# Nanobody mutants at a glutaredoxin interface

The target is a glutaredoxin from the Terrabacteria group: MDNLKLYVSTVCPFCKKVERFIKKNNIEGIEITNIDFNSDARDVLVEKGGKKQVPALDLGNKIMYESDDIIDFLGNRE

The starting nanobody, numbered sequentially like the target, is: AVQLQASGGGFVQPGGSLRLSCAASGFTSSILGMGWFRQAPGKEREFVSAITLSDGTPYYADSVKGRFTISRDNSKNTVYLQMNSLRAEDTATYYCAAFVAPRTGRTSSEIYWGQGTQVTVSS

A model of the two together, with the target as the first chain:
């Protein structure tokens, strides 16, 4: 089962909210990629999701935006 | 109309200095941060620096730490990049970026890209 990808950016308080949730709850299987430093990841995010918007969780077949939705998804996974 | 107006590029000798500025206008949502990316020919666009507008926390790529300083003008949605000790490898098009809060009730930030300004460091 492939890791899920979380797209973040450097100036992004909502990204920090998701990252803190992942750490506090010891959630594994999440690859965090900062799109400021990875143009290929940035292009994938725009192609699949339509926006340069973060945080964004790549579920494989779609992009989930909104930190609160991502947190709810990660918290109910398993 | 949303605009990011970058200026201050030019030609400079190695060891020299330039100061870039970028002013944001036309945004209806709050701007959380502003910053700079750069792209040299044949290379990927890379992050240079950004600053959080609310508290002034700066961020720098490792390649520019100690040489570049980002600052803000709280009254104007404007950021400045002071570039000192310039090297040939700093030659690139520098793009201003804004990290923008979405509409009220949303919990994502959008990233906007502005125009580029050319910086050329050559003897």
């Amino acid at each position: 089962m492939d890791n899920l990808k979380l797209y973040v950016s450097t100036v992004c308080p909502f990204c920090k909210k998701v990252e803190r949730f992942i750490k506090k709850n010891n959630i594994e299987g999440i690859e965090i990629t900062n799109i400021d430093f990875n143009s290929d990841a940035r292009d994938v995010l725009v192609e699949k999701g339509g926006k340069k918007q973060v945080p964004a969780l790549d579920l494989g077949n779609k992009i989930m935006y909104e930190s609160d939705d991502i947190i709810d998804f990660l918290g109910n996974r398993e | 109309a949303v605009q990011l107006q970058a200026s201050g590029g030019g030609f400079v000798q190695p060891g020299g200095s330039l100061r870039l500025s970028c002013a944001a206008s036309g945004f209806t949502s709050s701007i959380l941060g502003m910053g700079w990316f750069r792209q040299a020919p044949g290379k990927e666009r890379e992050f240079v620096s950004a600053i959080t507008l609310s508290d002034g926390t700066p961020y720098y790529a490792d390649s520019v730490k100690g040489r570049f300083t980002i600052s803000r003008d709280n009254s104007k949605n404007t950021v400045y990049l002071q570039m000192n000790s310039l090297r040939a490898e700093d030659t690139a098009t520098y793009y201003c970026a804004a990290f923008v809060a979405p509409r009220t009730g949303r919990t994502s930030s959008e990233i906007y890209w502005g125009q580029g300004t050319q910086v050329t460091v050559s003897s």

Every structure here is a model, and every verdict on binding is a prediction calculated from that model rather than a measurement.

## 1. T107->I

The mutation T107->I, in CDR3, is predicted to impair binding relative to the starting design. The binder's T107 rests against target F14 and D68 and uses both its backbone and its hydroxyl to hydrogen bond with the target's E66 to D68 segment. Isoleucine has a similar branched shape but no hydroxyl, so lost hydrogen bonding is a plausible cause, although the mutant cannot be placed reliably enough to check. The starting design remains the running best.

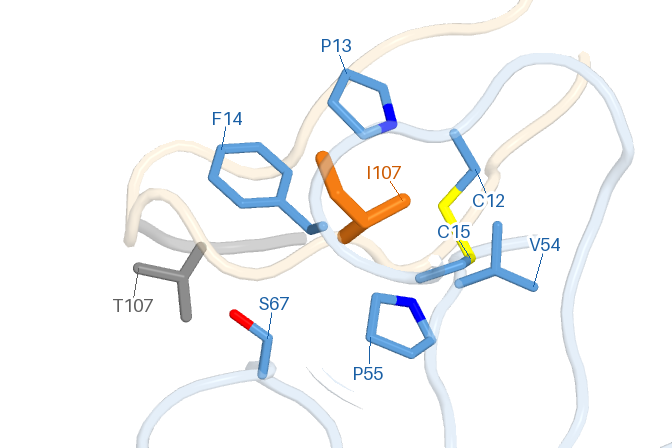
T107->I laid onto the earlier pose near target F14, P55 and S67, with the old side chain gray, the new one orange and target residues blue. Each close-up shows one of several predicted models, with close polar atoms joined by dashes; the discussion ignores those that don't recur across predictions.

## 2. A50->Y and S109->N

With A50->Y in CDR2 and S109->N in CDR3, predicted affinity is far lower. The binder's A50 only grazes target V11, while S109 shares a main-chain hydrogen bond with target V54. Both replacements are larger and may crowd the interface, but the mutant has no dependable pose and the two effects cannot be separated. Neither mutation is kept.

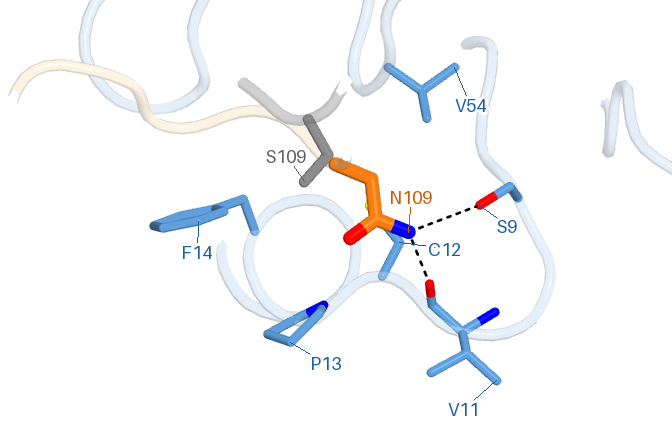
S109->N shown with target V11, C12, P13, F14 and V54.

## 3. S109->Y

On its own, S109->Y scores below the running best and is dropped. The bond to target V54 uses backbone atoms, which tyrosine also has, but such a bond holds the chains close together and can leave little space for a side chain. The ring is probably too large here, an inference that the uncertain model cannot confirm.

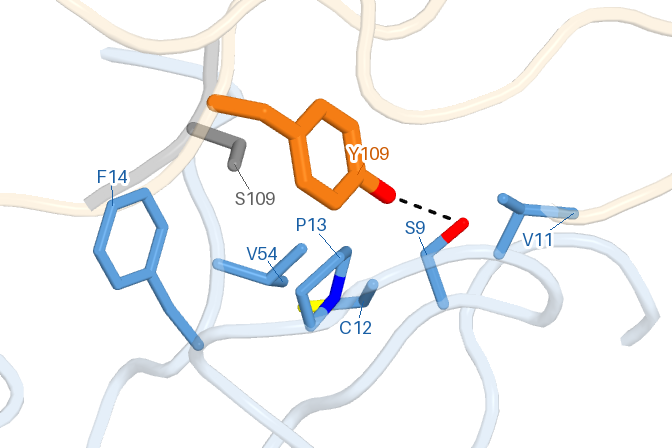
S109->Y shown with target S9, C12, F14 and V54.

## 4. Y59->A

Predicted affinity is about the same after Y59->A in CDR2. The tyrosine lies against target T10 and V11, whereas alanine just brushes T10. Removing a whole ring at so little cost suggests that this contact contributes little, however substantial it looks. The running best retains Y59.

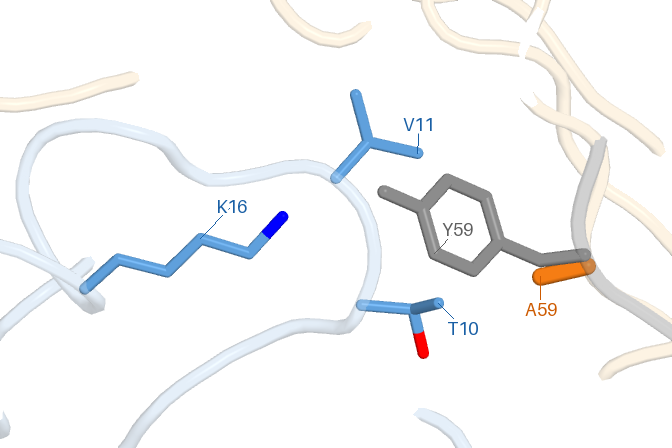
Y59->A shown with target T10, V11 and K16.

## 5. I111->D

The CDR3 mutation I111->D scores level with the running best. The binder's I111 makes a main-chain hydrogen bond with target K52. Aspartate still bonds to K52 through its backbone and adds a salt bridge to target R42, but the binder's framework residue W113 loses its packing against that arginine. The gain and loss may cancel, and I111 stays.

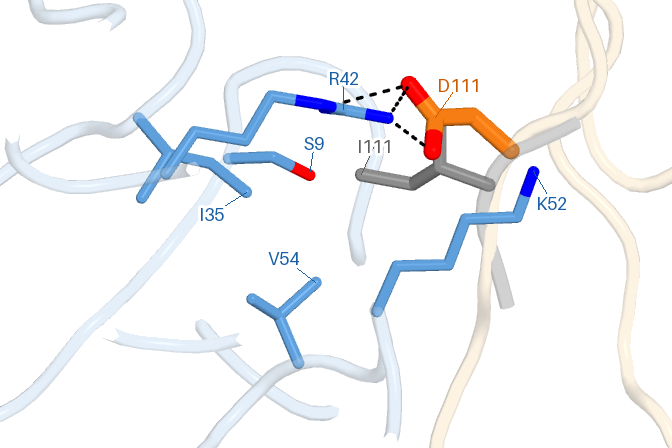
I111->D shown with target I35, R42 and K52.

## 6. S109->F and I111->L

The pair S109->F and I111->L is disfavored by the calculation. The original residues tie the CDR3 backbone to that of target V54 and K52, respectively, and no trustworthy arrangement emerges for the mutant. Since tyrosine alone at 109 also scores lower, the aromatic ring is the likelier cause, though leucine may contribute. Both mutations are set aside.

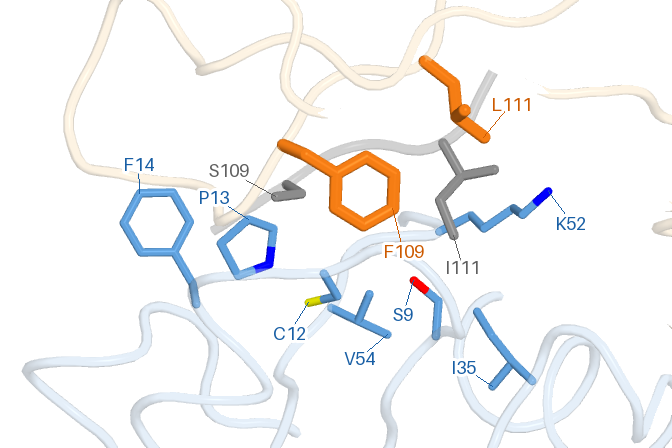
S109->F and I111->L shown with target C12, F14, K52 and V54.

## 7. A101->R

Introducing A101->R in CDR3 is predicted to improve binding. Alanine has no consistent contact with the target, but arginine is long enough to reach target F14. Its methylene groups and flat, positively charged tip both suit an aromatic ring, so this added packing probably explains the gain. The mutant becomes the running best.

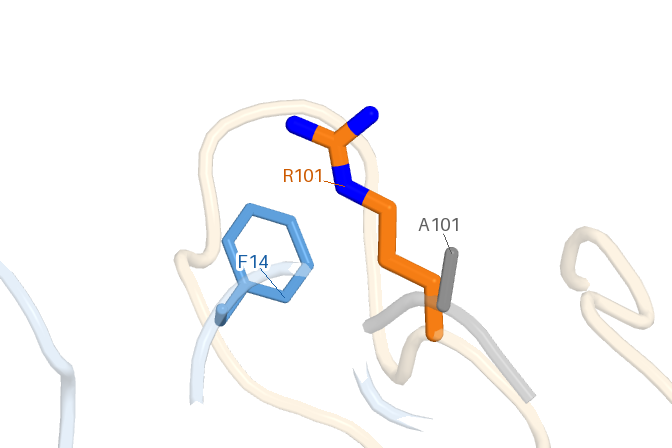
A101->R shown with target F14.

## 8. S108->L

The CDR3 mutant S108->L scores far below the running best. The binder's S108 sits against target Q53 and hydrogen bonds to both Q53 and E66. Leucine's side chain can make neither bond and needs more space. Its position cannot be modelled with confidence, but a hydrocarbon group between these polar partners is likely a poor match. Serine is retained.

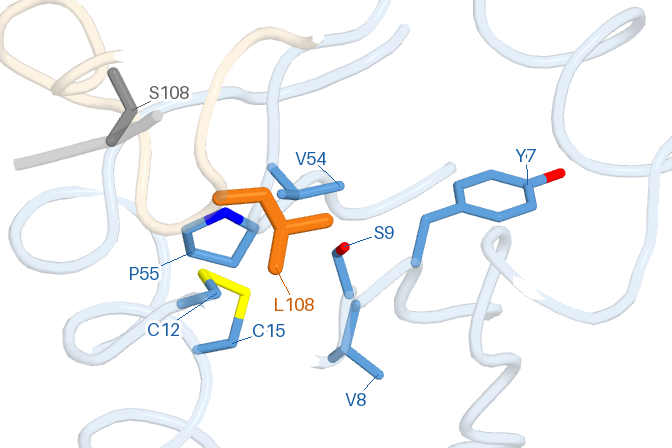
S108->L laid onto the earlier pose, with target C12, C15, V54 and P55.

## 9. S108->I

Predicted affinity is also far lower with S108->I. Isoleucine branches differently from leucine, yet it likewise removes the hydroxyl that bonds to target Q53 and E66 and leaves the pose unresolved. Together the two mutants suggest that position 108 needs a small polar residue, without telling us whether size or polarity matters more. The running best is unchanged.

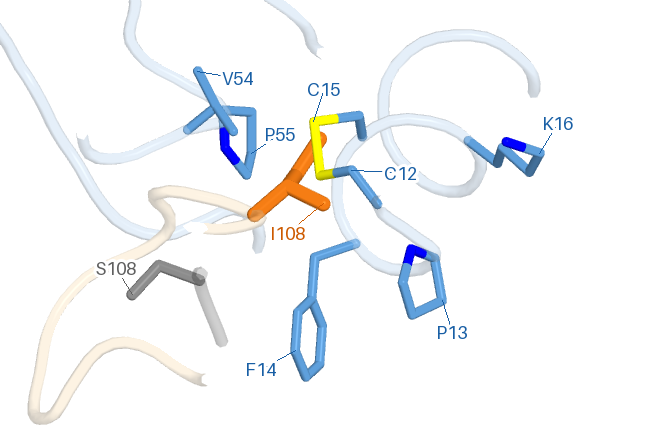
S108->I laid onto the earlier pose, with target C12, F14, V54 and P55.

## 10. T107->D

The mutation T107->D makes essentially no difference to predicted binding. Aspartate preserves the packing with target F14 and backbone bonds to E66 and S67, and it forms a salt bridge with target K17. Nearby, the binder's S109 gains contact with target C12.

Against this, the threonine hydroxyl's bonds disappear and the new negative charge lies near target D68. The binder also loses the bond from S108 to target E66 and the main-chain bond from I111 to target K52. These changes appear to balance, and T107 stays. Set beside isoleucine, aspartate suggests that polar residues are better tolerated here.

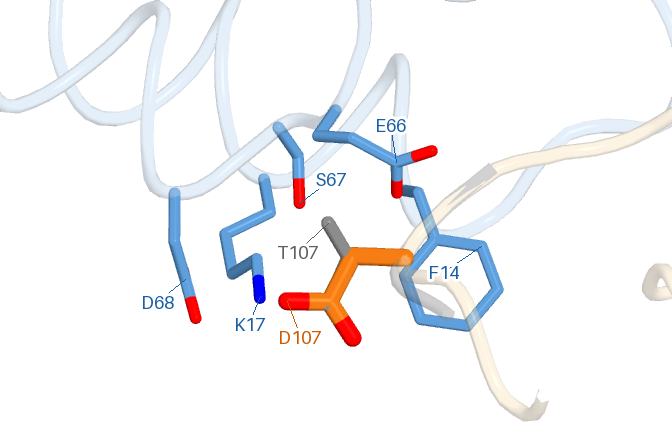
T107->D shown with target F14, K17, E66, S67 and D68.

## 11. R106->K

The calculation is indifferent to R106->K in CDR3. Both side chains lie against target E66 and form a salt bridge with it. Lysine avoids arginine's close approach to the positively charged target K51, but with no evident benefit. Either cation seems adequate, and R106 is kept.

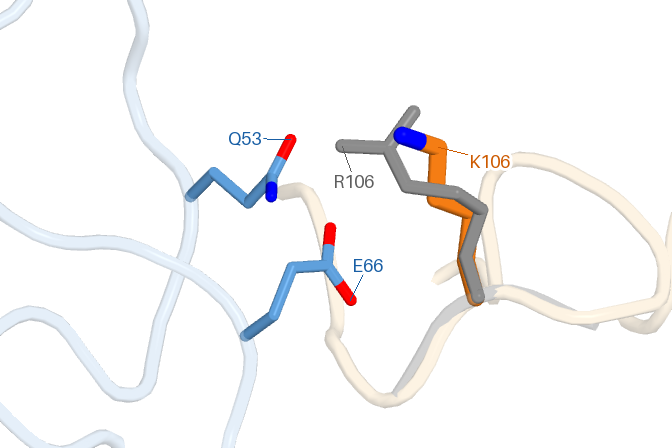
R106->K shown with target Q53 and E66.

## 12. F99->Y

With F99->Y in CDR3, predicted affinity is higher. The ring still covers target V11, and it now also touches target D36 and hydrogen bonds to it. Tyrosine's hydroxyl is a good donor for a carboxylate, and this addition apparently outweighs the loss of the main-chain bond between binder I111 and target K52. Y99 joins R101 in the running best.

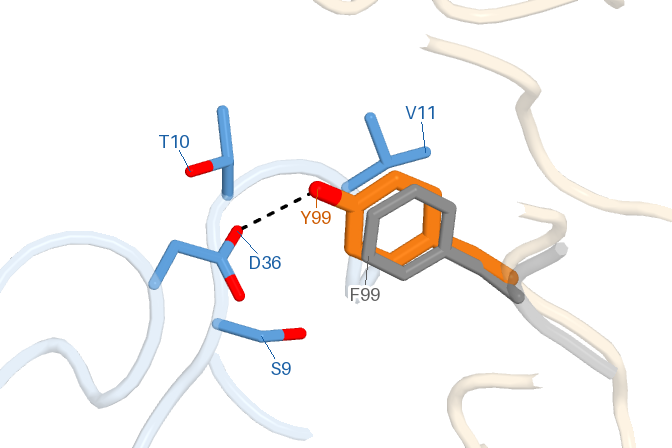
F99->Y shown with target S9, T10, V11 and D36.

## 13. T107->N and S109->T

The combination of T107->N and S109->T is favored by the calculation. Asparagine keeps the contact with target F14 and the backbone bonds to E66 and S67, while trading the threonine hydroxyl's bonds for a hydrogen bond to target D68. At 109, threonine maintains the main-chain pairing with target V54 and adds packing against target C12.

An extra methyl group may fit where an aromatic ring does not. Neither mutation is tested alone, however, so the credit belongs to the pair, and both are carried forward.

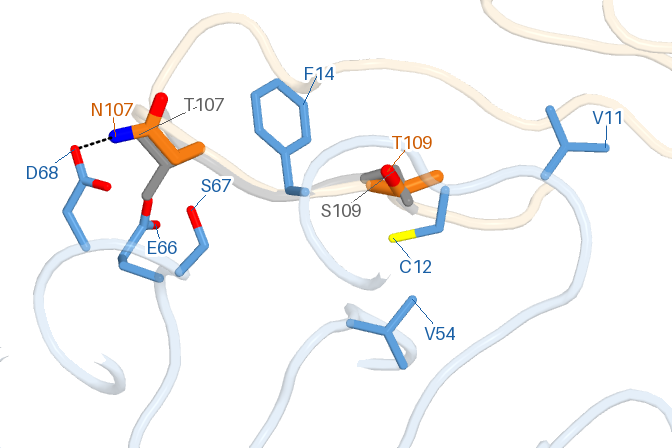
T107->N and S109->T shown with target C12, F14, V54, E66, S67 and D68.

## 14. G33->E

The CDR1 mutation G33->E is predicted to impair binding severely. The binder's G33 makes only glancing contact with target V11, and the mutant yields no reliable complex. There may be no room for a long, charged side chain beside that valine, or the loop may depend on glycine's backbone flexibility. A position with little contact can still be sensitive, and G33 remains.

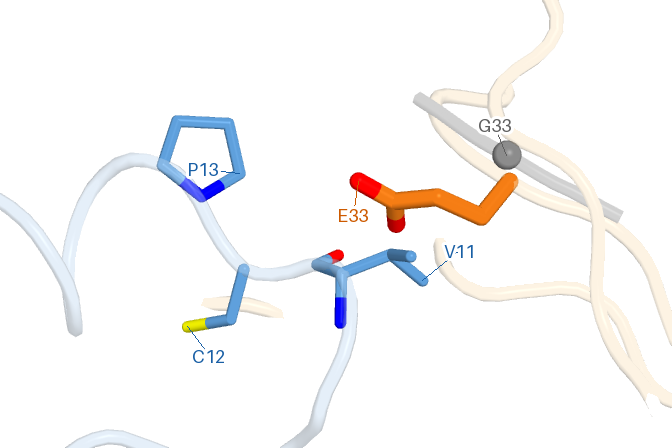
G33->E shown with target V11, C12 and P13.

## 15. E110->Q

The CDR3 mutant E110->Q scores above the running best and replaces it. Glutamate and glutamine both lean on target Q53, so the direct contact does not explain the gain. Elsewhere, the binder's N107 settles against target E66, S67 and D68, giving up its F14 contact and its hydrogen bond to D68. Removing a negative charge may help the loop sit beside that acidic segment, but this is only an inference.

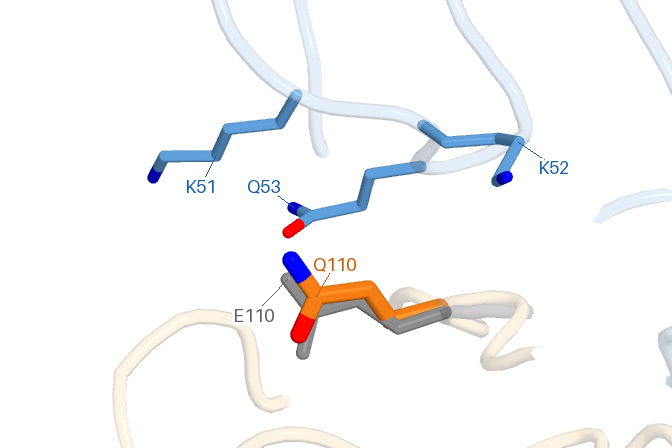
E110->Q shown with target K51, K52 and Q53.

## 16. T109->I and Q110->E

Combining T109->I with the reversion Q110->E lowers predicted affinity. Isoleucine keeps the contacts with target C12 and V54 and also reaches F14, while glutamate stays against target Q53. The binder's R106 exchanges a backbone bond to target E66 for a salt bridge. Its neighbor N107 regains the contact with target F14 and the bond to D68, but loses its E66 packing and a backbone bond to S67.

The reversion undoes a favored change and could account for the decline by itself, so the effect of isoleucine remains uncertain. Neither mutation is kept.

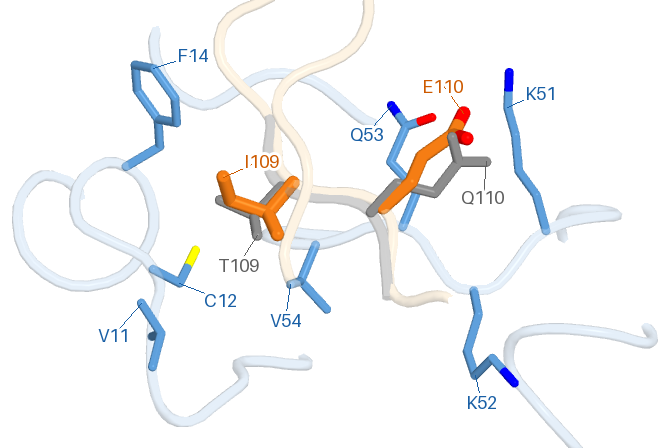
T109->I and Q110->E shown with target C12, F14, Q53 and V54.

## What this target wants from a binder

The best design overall is mutant 15, which carries F99->Y, A101->R, T107->N, S109->T and E110->Q. Its predicted affinity is far higher than that of the start, and its interface is modelled with confidence.

Its sequence is: AVQLQASGGGFVQPGGSLRLSCAASGFTSSILGMGWFRQAPGKEREFVSAITLSDGTPYYADSVKGRFTISRDNSKNTVYLQMNSLRAEDTATYYCAAYVRPRTGRNSTQIYWGQGTQVTVSS

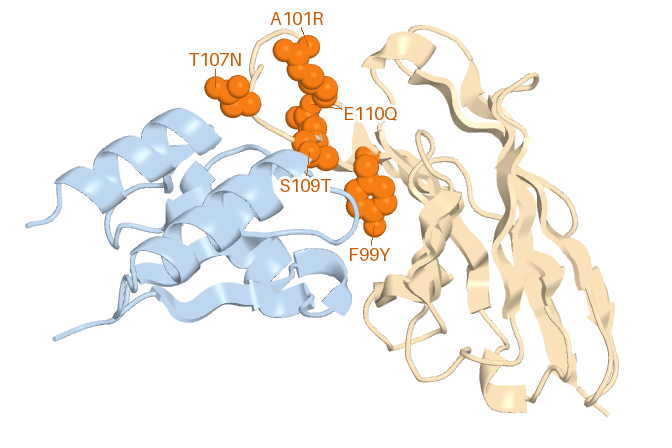
The whole final complex, with the target pale blue, the binder pale orange and the side chains that differ from the start as orange spheres.

The predictions favor a CDR3 whose backbone lies closely along the target, with binder R106 and N107 bonding to the target's E66 and S67 stretch, T109 to target V54, and I111 to target K52. Its side chains do best when polar and modest in size from 107 to 110: asparagine at 107 together with threonine at 109, serine at 108 to bond with target Q53 and E66, and neutral glutamine rather than glutamate at 110. Earlier in the loop, larger residues are favored, with tyrosine at 99 spanning target V11 and D36 and arginine at 101 reaching target F14.

Around this core, binder L32 meets target P13, and framework residues F37, E44, R45, F47 and W113 contact the target's helical region from D36 to R42. These positions are not varied, so their preferences are unknown. Alanine at 59, lysine at 106 and aspartate at 111 are tolerated without predicted gain.

The predictions argue against bulky hydrophobic residues at binder position 108 and glutamate at 33 most strongly, and also against isoleucine at 107 and an aromatic ring at 109. Tyrosine at 50 with asparagine at 109 is strongly disfavored as a pair. The new salt bridges from 107 and 111 come at the expense of other contacts and bring no computed benefit, whereas the favored designs keep the polar center of CDR3 and add packing and hydrogen bonding around it.